Scientist: The target is a B3/B4 tRNA-binding domain-containing protein from Methanopyri: MKVEVHPEVRERDLRFAVVEVEGVDPGADPSDLVERKVAELRERFDLEGLKEDPIVRAYRDYLWDLGIDPTKTRPAGEALLRRALRGSFPRINAVVDCYNLASAEFRVPISCFDRNALVGDVLSIRPAEEGERMVDIAGEEVELDPRFVVVADGEGPISVSPYRDARRTRVVGSTRDVVLVAHGAPGVEGSHLVEALERAVEYLEAGAGASSASSVELI

The starting design is a 69-residue minibinder: DDDDEEIARAAVRDKNKKPAENGTVTMTKIDGEYKVTVISEDGDIFIFWIEVKEDGVFVDKIYNPAEED

The predicted pose of the binder on its target:
């Protein structure tokens, strides 16, 4: 999978990390891993301190810049960490649970795309076109403009960075190969995004049967 | 209270209009939060954790796709 980045994305101080992972099994049971890692998160973080965390603040500020209230739409990494701290970390399927652990740990939104649902061999990270549309994971249509940065395949947007994924490329029970994208925000270091995806691969190998992965690429 | 419940239900409808209108919605209050579960017509499960505070409504959304086969 080749990833192309429009120069304007870099001008907005946005970095992305990408990795391909093969042989995942949504039917696996990562319960032991999830329990251990959630316990570690509870020892490391507390709810009252999260809004002052520099990574959490970076994504909240970015959502505000996009016109999105981060209290009504919490950044995904922060939301997952809050679930872990409140004793309600979600259990969806082994693939989602595993990369959600990394997302919570690093406070970074991570998208996961079913490789077989992607159209073509190129992902494009670029500003949205005026009036461009995407159907999100709930089946709701989103109309976009160039303020938003999208990840797109051969048929168009599959994610509105950093907060909204398309329904057509979602992980399902038959998913075996995936592409993960860690979404940056202004002020978030590229190395932090790479580390988040390296951890997601480790968790996918330990908890979701992953058999191989590419090197994590910083974009 | 009753107003807070309606605020939580409205937040779910705002983010998941079609699944909330056409599916099954259940709500439980847990430790000062509302857990709202939406099961769509297609069997997809969306879970919302909603905290209604004086300074705003805070929403965490979690998606669980329908099981196949």
């Amino acid at each position: 999978m080749k990833v192309e980045v429009h120069p304007e994305v870099r001008e907005r101080d946005l970095r992305f990390a990408v990795v391909e992972v093969e042989g995942v099994d949504p039917g696996a049971d990562p319960s032991d891993l999830v329990e251990r890692k959630v316990a570690e998160l509870r020892e490391r973080f507390d709810l009252e301190g999260l809004k002052e965390d520099p990574i959490v603040r970076a994504y909240r500020d970015y959502l505000w810049d996009l016109g999105i209230d981060p209290t009504k739409t919490r950044p995904a990494g922060e939301a997952l960490l809050r679930r872990a701290l409140r004793g309600s970390f979600p259990r969806i399927n082994a693939v989602v649970d595993c990369y959600n652990l990394a997302s919570a740990e690093f406070r970074v939104p991570i998208s996961c795309f079913d490789r077989n649902a992607l159209v073509g061999d190129v992902l494009s990270i670029r500003p949205a076109e005026e009036g461009e549309r995407m159907v999100d994971i709930a089946g709701e249509e989103v109309e976009l403009d160039p303020r938003f940065v999208v990840v797109a395949d051969g048929e168009g947007p599959i994610s509105v960075s950093p907060y909204r994924d398309a329904r057509r490329t979602r992980v399902v029970g038959s998913t075996r190969d995936v592409v993960l994208v860690a979404h940056g925000a202004p002020g978030v270091e590229g190395s932090h995004l790479v580390e988040a995806l390296e951890r997601a691969v480790e968790y996918l190998e330990a908890g979701a049967g992953a058999s191989s992965a590419s090197s994590v690429e910083l974009i | 209270d009753d107003d807070d419940e309606e605020i939580a239900r409205a937040a779910v409808r705002d983010k998941n209009k079609k699944p909330a209108e056409n599916g099954t919605v259940t709500m439980t209050k847990i430790d000062g939060e509302y857990k709202v579960t939406v099961i769509s017509e297609d069997g997809d499960i969306f879970i919302f954790w909603i905290e209604v505070k004086e300074d705003g409504v805070f929403v965490d959304k979690i998606y669980n796709p329908a099981e196949e086969d």

Where does it sit?

Colleague: Its strands face target residues T71 to I92, an arginine-rich stretch, and reach I137, R167 and R170. Its helices meet target K72, T73, A138 and E140. All structures and binding effects here are computed, not measured. Each candidate carries binder substitutions and is compared with the reference, the best design so far.

Scientist: How is binding affected by E67V+E68K?

Colleague: Positively, by prediction, making this the reference. In this binder loop, V67 gains a backbone hydrogen bond to target G173, while K68, like its predecessor, contributes little contact. Binder E51 loses its salt bridge to target R86.

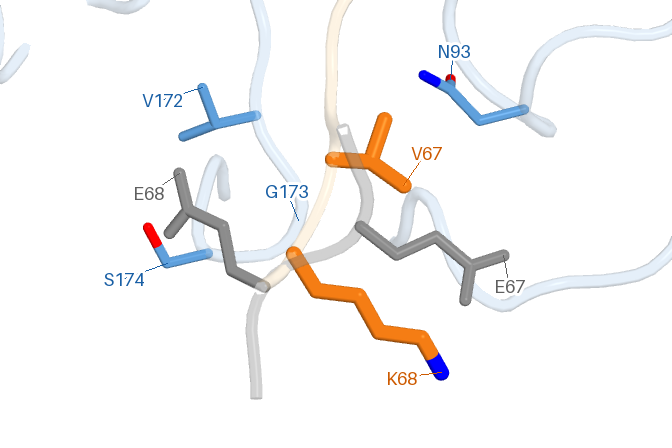
E67V+E68K near target N93, V172, G173 and S174, with old side chains gray, new ones orange and target residues blue. In every panel, a dashed line is a polar contact in that particular model; the discussion ignores those that don't recur across predictions.

Scientist: Does P19Y+V59F+N64D+K68E make the binder stick better?

Colleague: No, predicted binding is far worse, with no reliable pose. In the reference, helix residue P19 rests on target A138, and strand residues V59 and N64 on target K72 and I92. Added bulk or charge may fit poorly there.

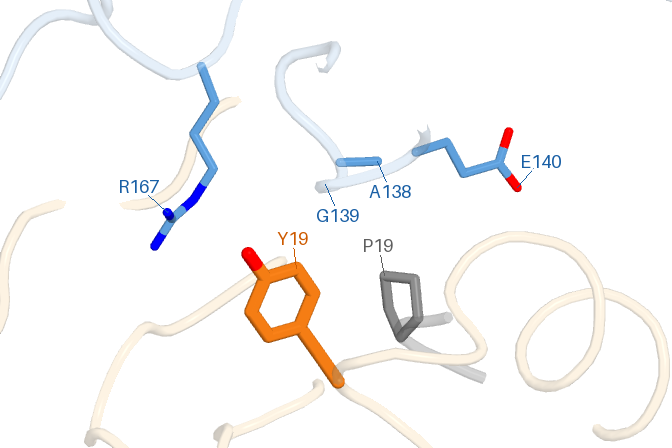
P19Y beside target A138, G139, E140 and R167.

Scientist: Is W49F+P65S a gain, a loss or neutral?

Colleague: A predicted loss. These strand positions originally lie against target R83 and S88, and R170, respectively. The candidate's placement is too uncertain to explain why.

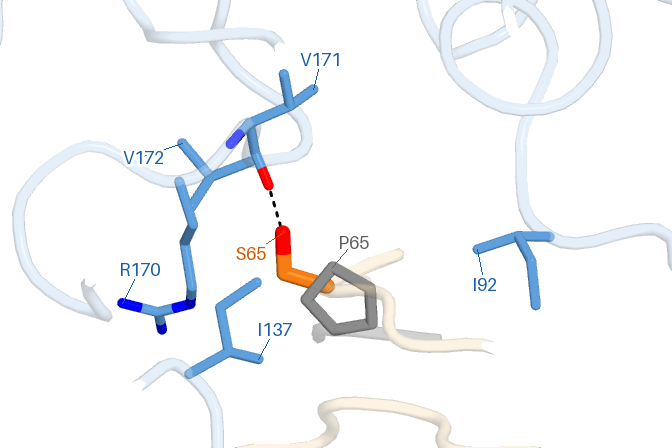
P65S near target I92, I137 and R170 to V172.

Scientist: What does F58Y+N64G+P65S do to binding?

Colleague: It improves predicted binding and becomes the reference. On the fourth strand, Y58 keeps phenylalanine's contacts with target T71 and R74, while G64 nearly lets go of target I92. S65 trades target R170 for hydrogen bonds to N93 and V171 and packing against V172. Since P65S also appeared in a loss, its context seems to matter.

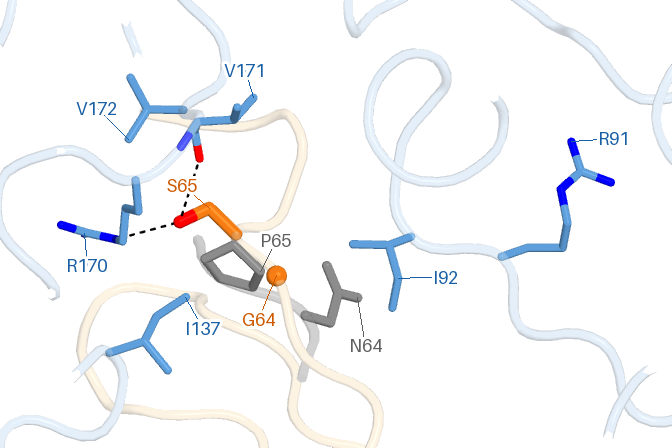
N64G+P65S near target R91, I92, I137 and R170 to V172.

Scientist: Does K17R+K18P strengthen binding?

Colleague: No, it is modelled as far weaker. Both positions, in the second helix, lose backbone hydrogen bonds to target E140, and 18 also loses its bond to target G139. Proline has no backbone NH to donate, a plausible cause.

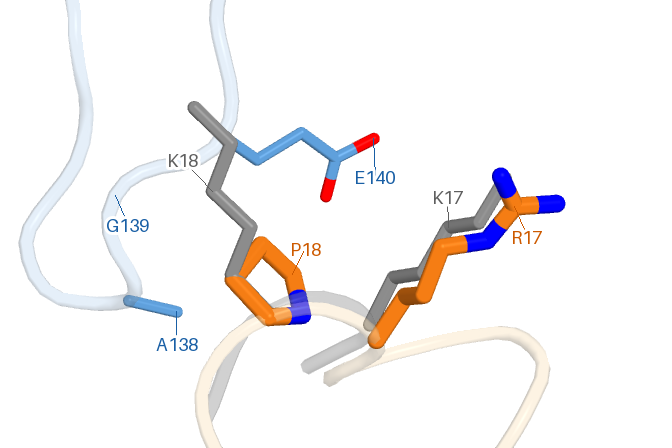
K17R+K18P beside target A138, G139 and E140.

Scientist: How would you label F46W+W49Y?

Colleague: A large predicted loss. On the third strand, W46 still covers target I137 and A138, and Y49 even adds a hydrogen bond to target S88. But binder R-group packing at E33 and backbone bonds at K17 and V59 are lost, suggesting the new rings shift the fit.

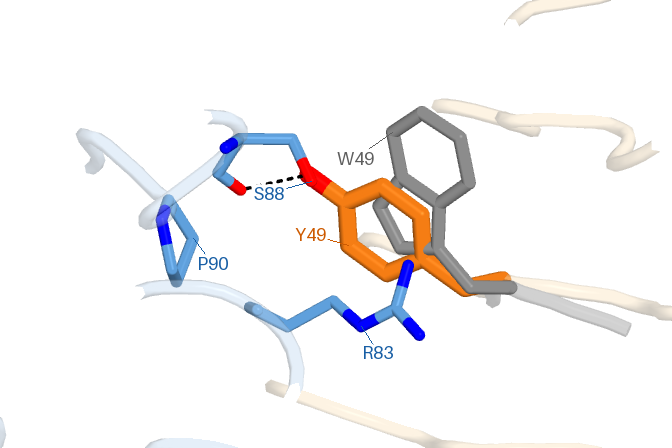
W49Y beside target R83, S88 and P90.

Scientist: How does binding respond to K17I+D44E+F46K+D60V?

Colleague: Very negatively in the prediction, which finds no dependable pose. Valine cannot make the salt bridges from strand residue D60 to target R74 and R83, and K46 puts charge where phenylalanine covered target I137. Either could hurt, but neither is isolated.

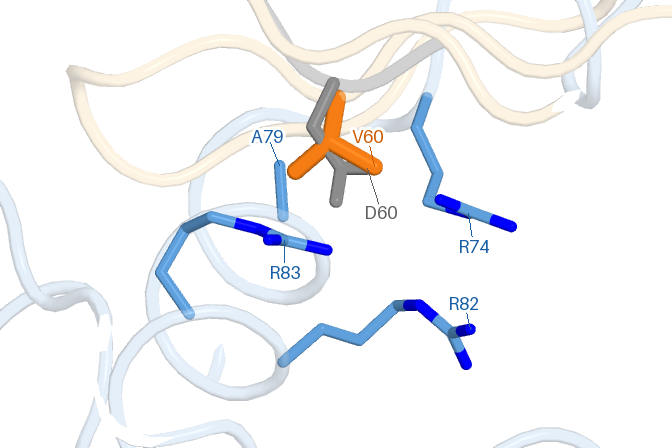
D60V, laid onto the earlier design's pose, near target R74, A79, R82 and R83.

Scientist: Would E33I+E51H hold the target better?

Colleague: No, computed binding is far worse and the pose uncertain. On the second strand, E33 pairs with target R83 and R86, while E51 only grazes R86. Removing both acids probably leaves those arginines poorly compensated.

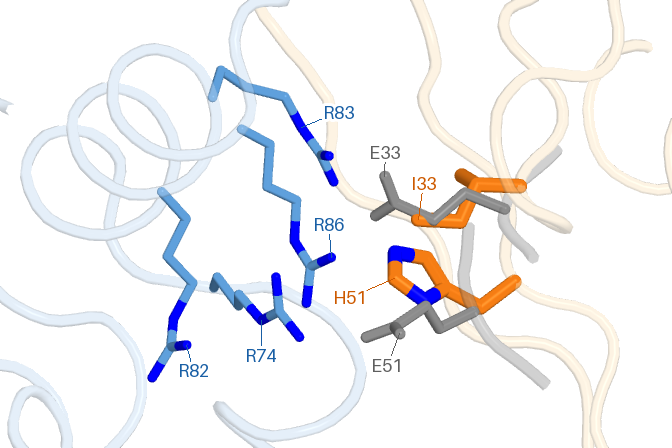
E33I+E51H near target R74, R82, R83 and R86.

Scientist: Gain, loss or neutral for K18R+V57R?

Colleague: A large predicted loss, without a trustworthy pose. Binder K18 bonds to target G139 and E140, and strand residue V57 to target T71. An arginine at 57 might be repelled by target K72 and R74.

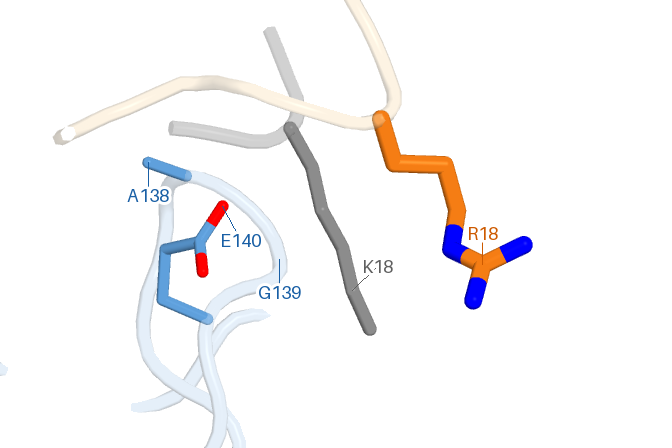
K18R beside target A138, G139 and E140.

Scientist: What is the effect of N16V+T37I+W49F+Y63E?

Colleague: Predicted binding improves, so this becomes the reference. Loop residue V16 packs against target A138, which asparagine only brushed. On the strands, F49 keeps tryptophan's contacts, E63 retains target I137 but leaves D165, and position 37 still makes no lasting contact. The added nonpolar packing may help, though no substitution can claim the credit.

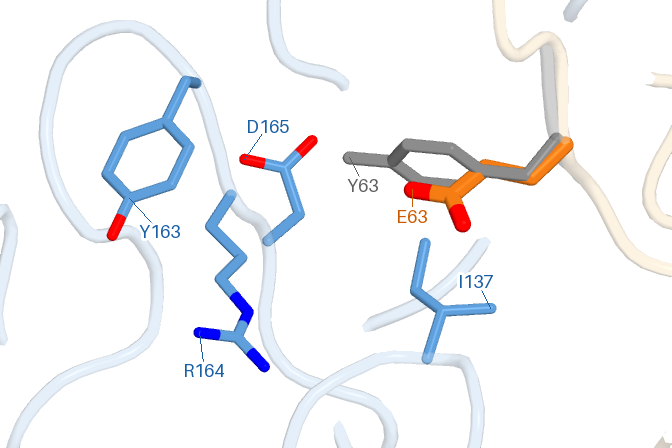
Y63E near target I137, Y163, R164 and D165.

Scientist: Does K15L+F46Q+E63D improve binding?

Colleague: No, it is predicted to be much weaker. In the first helix, leucine cannot reproduce K15's hydrogen bonds to target K72 and T73. Polar Q46 loses target I137, although D63 keeps it, and binder V16 comes off target A138.

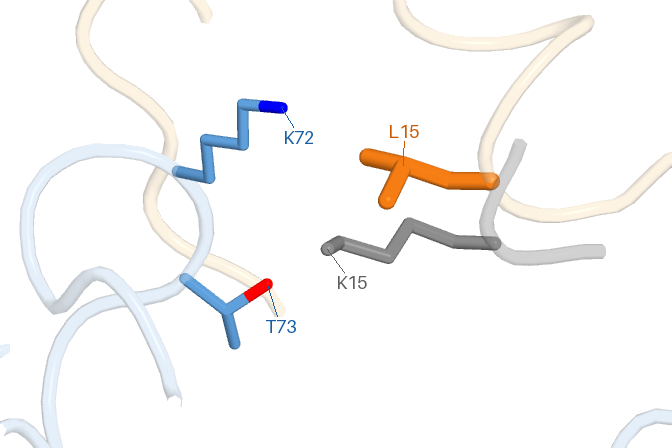
K15L beside target K72 and T73.

Scientist: Which label fits I45L+F46L?

Colleague: Loss, and a large one, by prediction. On the third strand, L45 still meets target I92, but L46 keeps only target A138, losing I137. Binder V16, K18 and S65 also shed contacts. Being hydrophobic may not suffice at 46 without phenylalanine's shape.

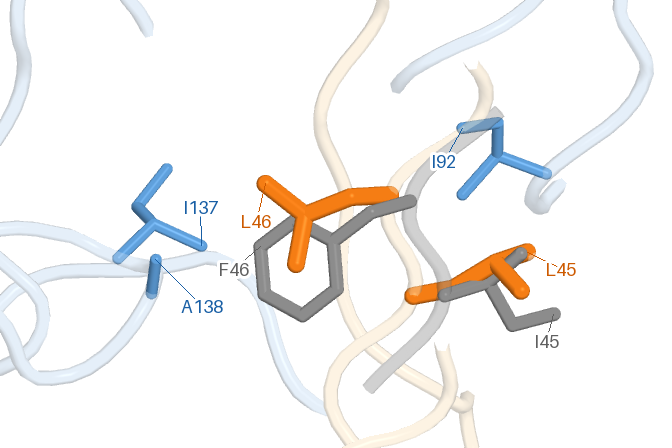
I45L+F46L near target I92, I137 and A138.

Scientist: How does K15Y+Y58E+D60H+G64Q affect binding?

Colleague: Very negatively, as modelled, with no credible pose. It removes the lysine that bonds to target K72 and T73, the ring lying against target R74, and the acid pairing with R74 and R83. That likely undermines this whole side of the interface.

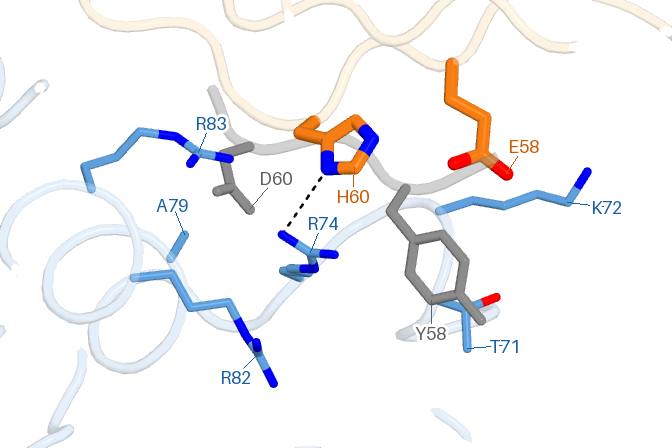
Y58E+D60H near target T71, K72, R74, A79, R82 and R83.

Scientist: Is binding tighter with K17R+S65Y?

Colleague: Yes, in the prediction, and this is the new reference. R17 keeps the backbone bond to target E140. Y65 keeps serine's backbone bond to target N93 and extends its packing from V172 to G173, plausibly thanks to the broad ring. With R17 tolerated here, proline looks the likelier problem in K17R+K18P.

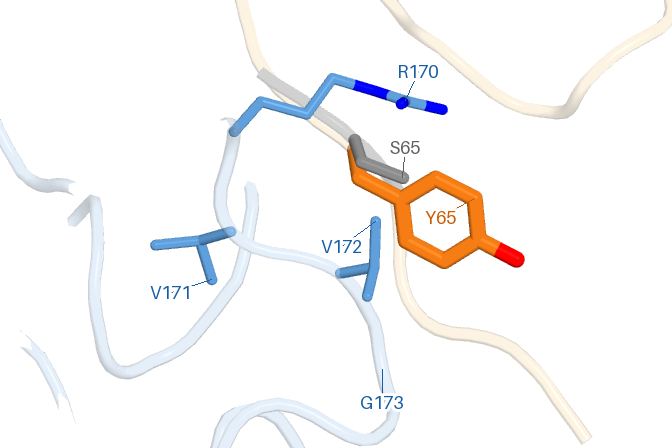
S65Y beside target R170, V171, V172 and G173.

Scientist: How do you classify K15I+K18Y+Y58I+V59S?

Colleague: As a large computed loss. I15 loses the hydrogen bonds to target K72 and T73, and Y18 the one to target G139. I58 loses target T71, and S59 swaps backbone pairing with target T71 and R74 for K72, suggesting the strand slips.

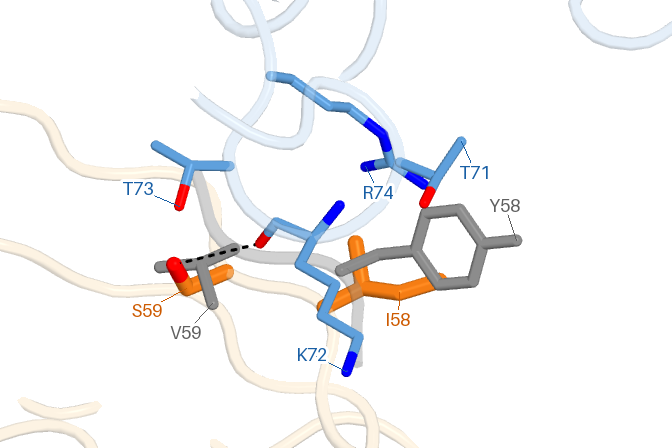
Y58I+V59S beside target T71, K72, T73 and R74.

Scientist: What happens to binding with R17L+E51R?

Colleague: It is predicted to drop sharply. On the third strand, R51 replaces a salt bridge to target R86, present in this reference, with positive charge near target R74 and R83, which probably repels. Binder positions 17 and 18 also lose their bonds to target E140.

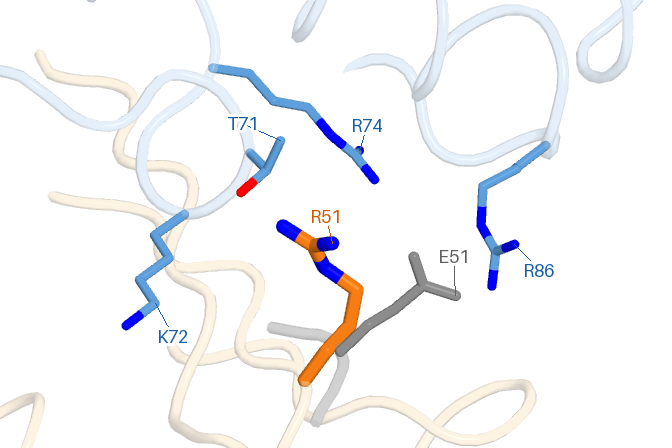
E51R near target T71, K72, R74 and R86.

Scientist: Does F49Y+V59M give a better grip?

Colleague: No, expected binding is far worse. Tyrosine again bonds to target S88, and binder E51 gains a salt bridge to target R74. But M59 loses backbone pairing with target T71 and packing on K72, and binder K15 and V57 lose bonds there too. Valine's strand-favoring shape may matter.

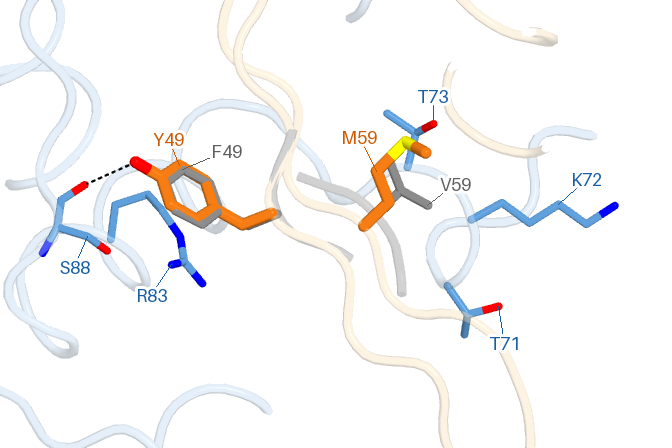
F49Y+V59M near target T71, K72, T73, R83 and S88.

Scientist: Which design comes out best?

Colleague: The reference reached with K17R+S65Y, with far better predicted binding than the start and a confidently modelled interface. Overall it carries N16V+K17R+T37I+W49F+F58Y+Y63E+N64G+P65Y+E67V+E68K.

Its sequence is: DDDDEEIARAAVRDKVRKPAENGTVTMTKIDGEYKVIVISEDGDIFIFFIEVKEDGVYVDKIEGYAVKD

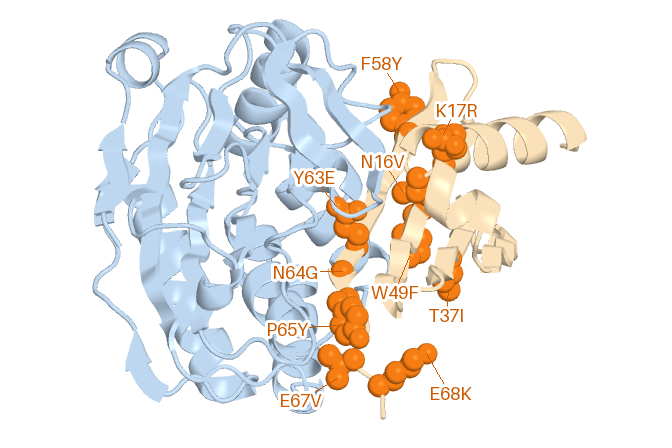
The final complex, target pale blue and binder pale orange, with side chains that differ from the start as orange spheres.

Scientist: So what does this target want from a binder?

Colleague: The predictions favor acids facing its arginines: binder E33, E51 and D60 toward target R74, R83 and R86, and binder D42 and D44 toward target R167 and R170. They favor a strand paired with target T71 and R74, with valine at binder 59 and an aromatic at 58. Binder K15 bonds to target K72 and T73, while the binder backbone at 17 and 18 holds target E140.

For packing, they favor binder F46 on target I137 and A138, with V16 alongside; binder isoleucines 45, 47 and 62 on target I92; binder F49 against target R83 and S88; and binder Y65 on target V172 and G173.

They disfavor removing those acids, adding positive charge near the arginines, replacing binder K15, F46 or V59, and placing proline at 18 or tyrosine at 49. Every candidate combines substitutions, so these preferences for individual positions remain inferences.